Designing a minibinder against a DUF1905 domain protein

A phenylalanine set among lysines and arginines marks the binding site on this target, a DUF1905 domain-containing protein from Flavobacteriia. The starting design, a 76-residue minibinder, lays two helices across that positively charged face. All structures here are computed, and every statement about binding rests on a prediction of interface quality rather than a measurement.

Target sequence: MKSNFTGWIEKDGDMQYVHIPGSIVEELKASKIKRVQVWFNEKGPFHRALNSKNGQGFLYISGATLKQIDAFPFEEIPVVIQSDETKYQAPEPKEWIELIEADDEIGHGFHQLSIGKQRSILFAIDRMKSEDARIRKAVAFANDIRLGKLS

Starting binder sequence: MMTDKEILEYWREEFKKMLKRAKKRKKRLEENGITDVTFDDVLFSEQQMVGIKIDAEDYSDEILSEIYTVQYNVLH

Each round makes one edit to the binder and compares it with the reference, the best design so far, which is initially the starting design.

Round 1 tries Ser65Arg in the binder's third helix, where the serine hydrogen-bonds to target Lys137. The edit is expected to hurt badly, and the variant has no reliable binding pose. A long, positive side chain probably suits neither the available space nor the lysine beside it.

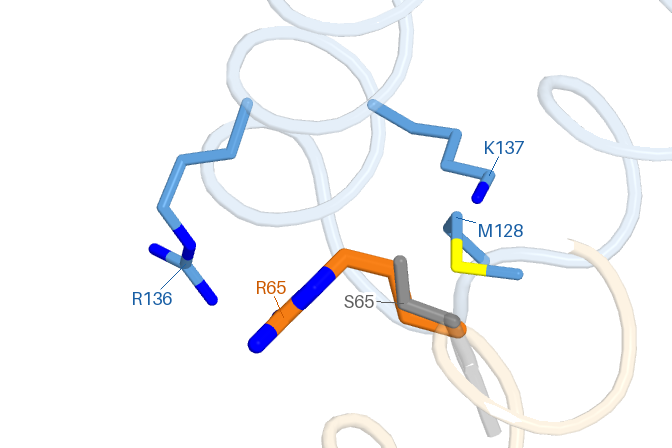
Ser65Arg overlaid on the earlier pose near target Met128, Arg136 and Lys137, with the old side chain gray, the new one orange and target residues blue. In every panel, a dashed line is a polar contact in that particular model; a bond that most other predictions lack is treated as absent in the text.

Round 2 makes Asp40Pro in the second helix. The aspartate rests against target Ile115 and Gly116 and hydrogen-bonds to the glycine's backbone. The calculation strongly disfavors the edit and cannot place the binder with confidence. Proline cannot make that bond and may also distort the helix.

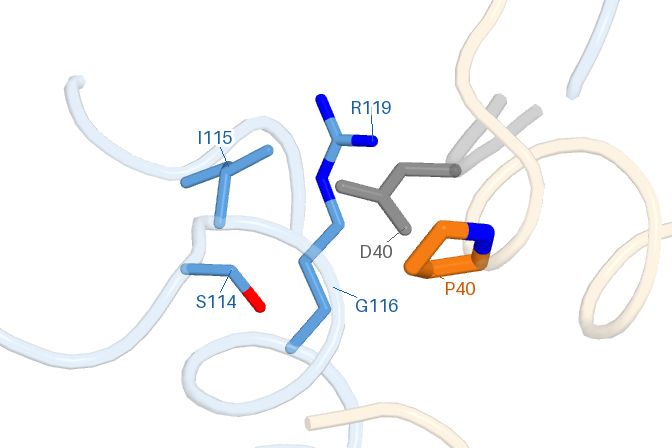
Asp40Pro overlaid on the earlier pose near target Ile115, Gly116 and Arg119.

In round 3, Asp61Met replaces a third-helix residue that forms salt bridges with target Lys129 and Arg136 and touches Ala133. A large loss in binding is expected, and no dependable pose emerges. Methionine offers no negative charge to this basic patch, which is the likely problem.

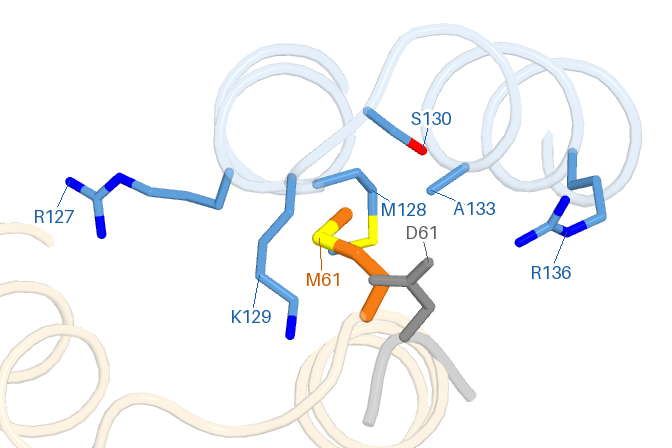
Asp61Met overlaid on the earlier pose near target Lys129, Ala133 and Arg136.

Round 4 tests Phe44Trp, enlarging a second-helix ring that lies against target Arg35, Ala90, Arg119 and Phe123. The edit is expected to make little difference, so the reference stays. Tryptophan keeps those neighbors, reaches target Pro91 and hydrogen-bonds to the backbone of Gln89. There seems to be room for a larger ring, but no reward for it.

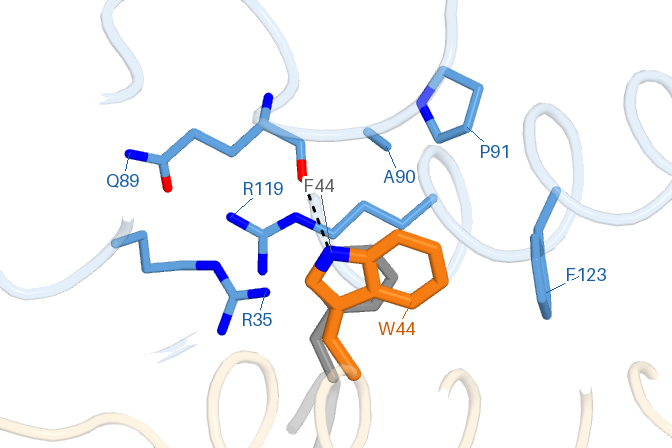
Phe44Trp with target Arg35, Gln89, Ala90, Pro91, Arg119 and Phe123.

Round 5, Asp41Lys, reverses the charge of a second-helix residue paired with target Arg119. This is heavily disfavored by the calculation, which leaves the binder's placement uncertain. An attraction has probably become a repulsion.

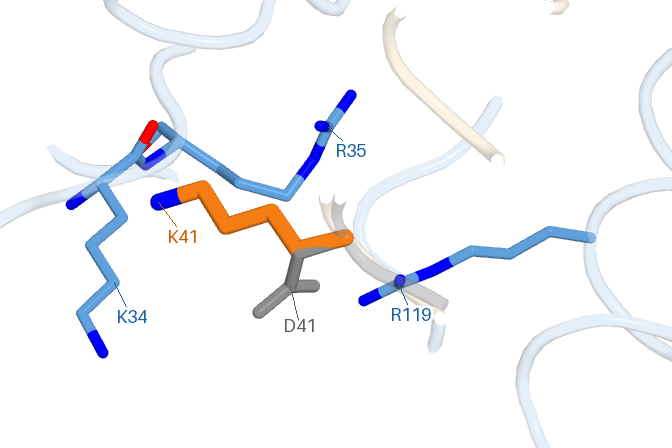
Asp41Lys overlaid on the earlier pose near target Lys34, Arg35 and Arg119.

Round 6 uses Asp61Glu to lengthen the acid that bridges to target Lys129 and Arg136. The calculation has no real preference, and aspartate is retained. Glutamate gives up both salt bridges, but still touches target Ala133 and hydrogen-bonds to the backbone of Ser130. A negative charge in this area may count for more than any particular pairing.

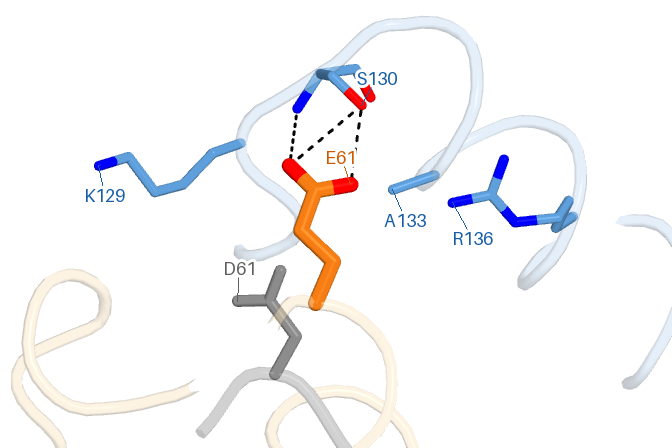
Asp61Glu with target Lys129, Ser130, Ala133 and Arg136.

Round 7 introduces Thr69Glu in the third helix, where threonine hydrogen-bonds to target Lys137. The edit is expected to hurt considerably. The bond disappears and the glutamate lands near target Asp144, while binder Asp40 and His76 lose packing against target Gly116. Local repulsion is a plausible cause, even on a mostly positive face.

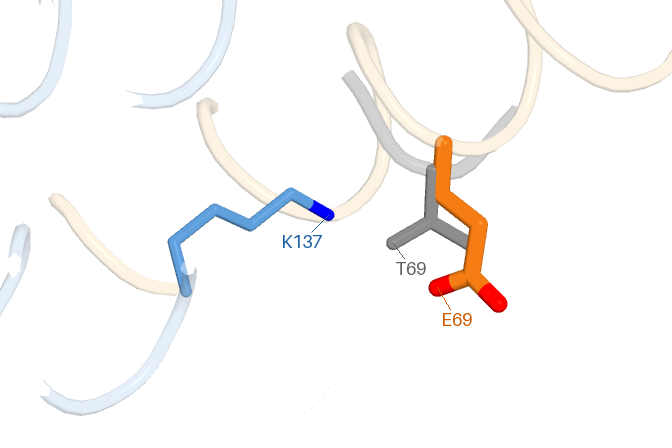
Thr69Glu with target Lys137.

In round 8 the edit is Gln48Pro. This second-helix glutamine lies against target Arg48 and hydrogen-bonds to the backbone of His47 and Ala49. Predicted binding is about unchanged, and the edit is not kept. Proline holds the Arg48 contact without the hydrogen bonds, suggesting that they are dispensable. The contacts do not explain why the helix tolerates proline here.

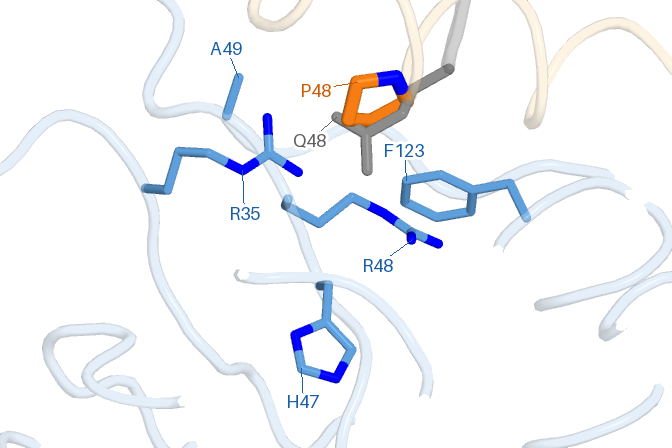
Gln48Pro with target His47, Arg48 and Ala49.

Round 9 makes Asp36Glu in a binder loop, where the aspartate holds target Lys34 through a salt bridge and a backbone hydrogen bond. The calculation neither favors nor disfavors it, and the reference stands. Glutamate finds no lasting partner, so this pairing probably contributes little.

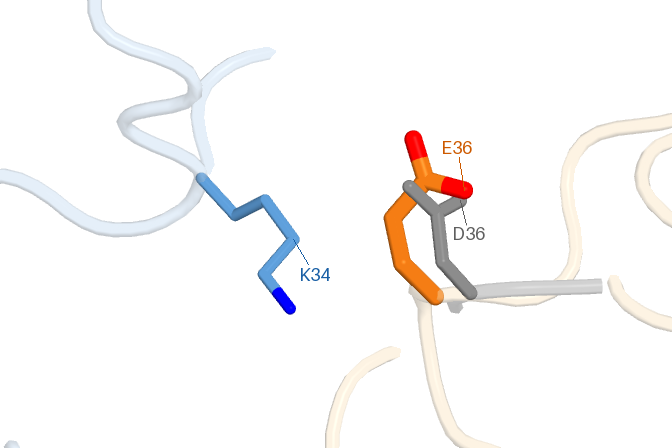
Asp36Glu with target Lys34.

Round 10 tries Asp61Asn, an uncharged residue of nearly the same shape as the aspartate facing target Lys129 and Arg136. It is expected to hurt severely, and no trustworthy pose is found. With glutamate tolerated and both methionine and asparagine disfavored, charge looks like the requirement.

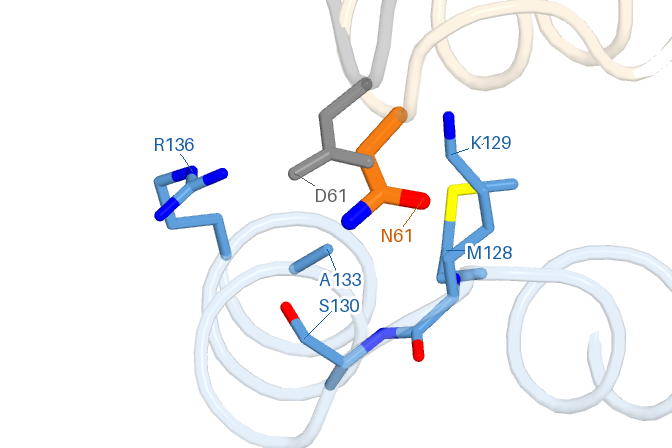
Asp61Asn overlaid on the earlier pose near target Lys129, Ser130 and Arg136.

Round 11 changes the binder's C-terminal residue with His76Tyr. Histidine sits against target Gly116 and Lys117 and hydrogen-bonds to Ser120. The edit is strongly favored by the calculation and becomes the reference. Tyrosine stays against Lys117 and hydrogen-bonds to the Gly116 backbone instead. Elsewhere, binder Asp40 trades its packing on target Ile115 and Gly116 for a backbone hydrogen bond to Arg35, and binder Phe44 moves from target Arg119 to Arg48. The gain may come from both the new bond and this reseating of the second helix.

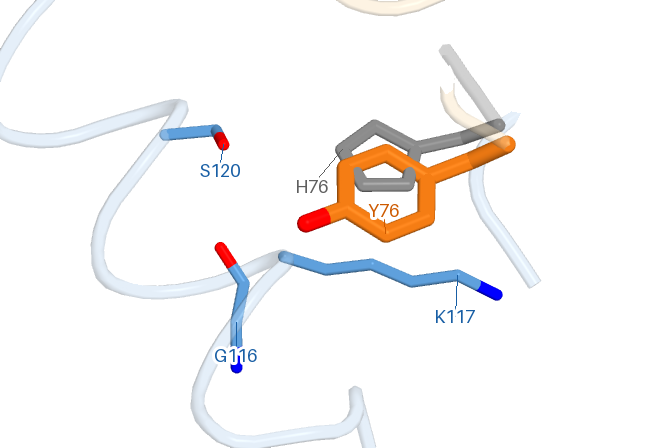
His76Tyr with target Gly116, Lys117 and Ser120.

Round 12, Tyr76Trp, replaces the tyrosine now engaging target Gly116 and Lys117. Against the new reference, it is expected to hurt greatly. Tryptophan touches both residues but hydrogen-bonds to target Ser120, as histidine did, and binder Asp61 exchanges its salt bridges for hydrogen bonds. Of the three rings, only tyrosine bonds to the Gly116 backbone, which may explain its advantage.

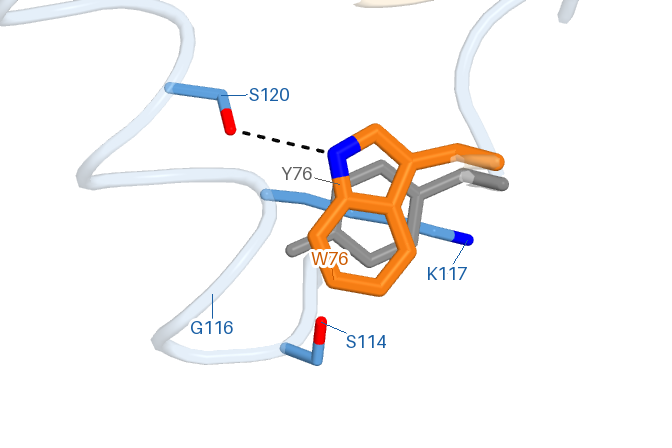
Tyr76Trp with target Gly116, Lys117 and Ser120.

Round 13 tests Gln48Phe, at the glutamine that meets target His47, Arg48 and Ala49. The calculation disfavors it by a wide margin. The ring lies against target Arg48 and Tyr60 without the backbone hydrogen bonds, and binder Val37 and Ile54 lose their contacts with target Lys34 and Arg127, respectively. Since proline lost the same bonds harmlessly, though in an earlier reference, bulk is the likelier cause.

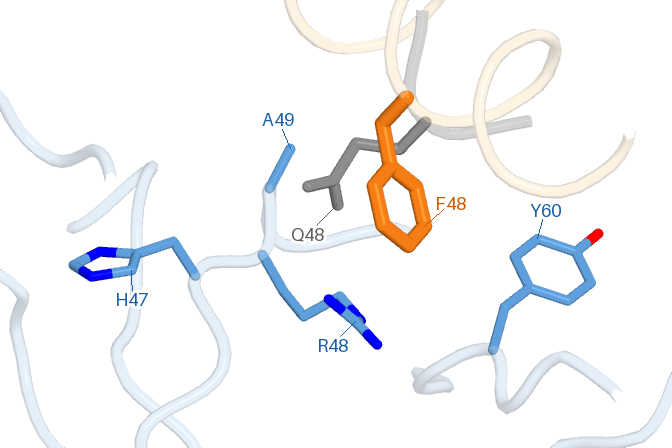
Gln48Phe with target His47, Arg48, Ala49 and Tyr60.

Round 14 makes Ser65His, where the serine touches target Lys137 and bonds to it through both backbone and side chain. This is expected to hurt. Histidine keeps the packing and the backbone bond but loses the side-chain bond. Together with the arginine result, this suggests a preference for a small hydrogen-bonding residue.

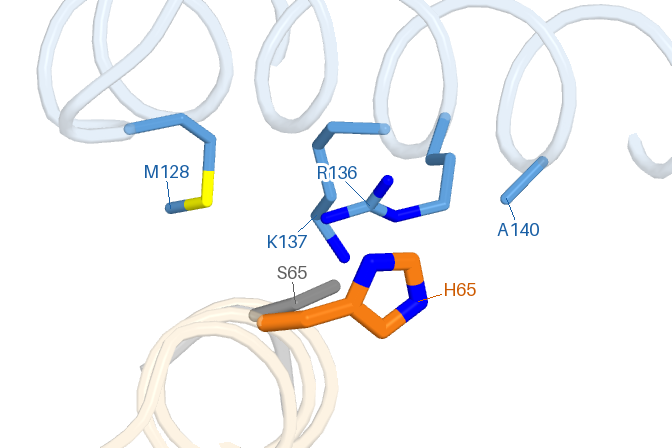
Ser65His with target Met128, Arg136, Lys137 and Ala140.

Round 15 tries Ala56Ser in the second helix. Alanine rests on target Lys129 and hydrogen-bonds to it through the backbone. The edit is expected to help, and it joins Tyr76 in the reference. Serine itself makes no persistent target contact, but binder Ile52, Lys53 and Asp55 gain packing on target Ile61, Met15 and Ser62, respectively, while binder Asp61 loses its salt bridges. The benefit appears indirect, perhaps from this end of the helix settling toward the target's strands.

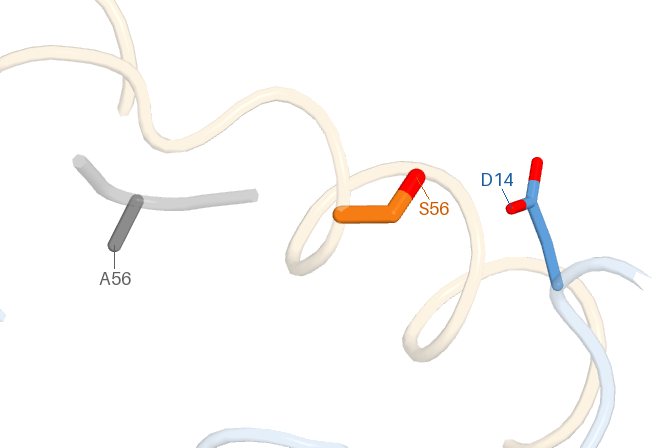
Ala56Ser near target Asp14, with the old binder overlaid on the new pose.

Round 16 makes Gln47Glu, at a second-helix glutamine that only grazes target Ser120. The edit is disfavored by the calculation. Glutamate finds no stable partner, binder Ser56 returns to target Lys129, and binder Asp55 loses its hold on target Ser62 and Ala64. This may undo the preceding shift, though the contacts do not show why.

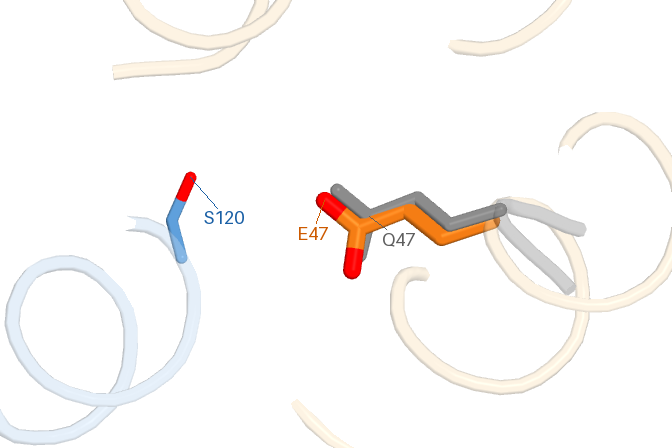
Gln47Glu with target Ser120.

The best design overall carries Ala56Ser/His76Tyr. It is strongly favored over the start, and its interface is predicted with confidence.

Final binder sequence: MMTDKEILEYWREEFKKMLKRAKKRKKRLEENGITDVTFDDVLFSEQQMVGIKIDSEDYSDEILSEIYTVQYNVLY

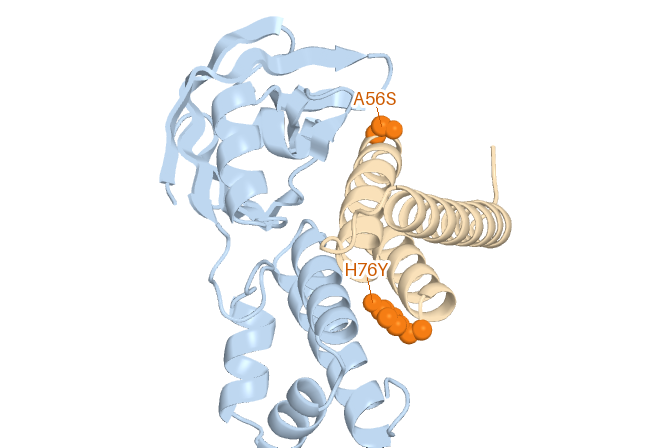
The final complex, with the target pale blue, the binder pale orange and the side chains that differ from the start as orange spheres.

For this target, the predictions favor acids at binder position 61, beside target Lys129 and Ser130, and at 41, which ends up paired with target Arg35. They favor small hydroxyl residues at 65 and 69 facing target Lys137, tyrosine at 76 reaching the target's Gly116 backbone, and serine over alanine at 56. Either phenylalanine or tryptophan serves at 44, against target Phe123. Binder Ile52, Tyr68 and Tyr72 supply further modelled packing, though none was varied. The predictions argue against removing or reversing the charges at 41 and 61, against proline at 40, and against bulky residues at 48 and 65 or tryptophan at 76. Despite the target's positive face, they also disfavor glutamate at 47 and 69.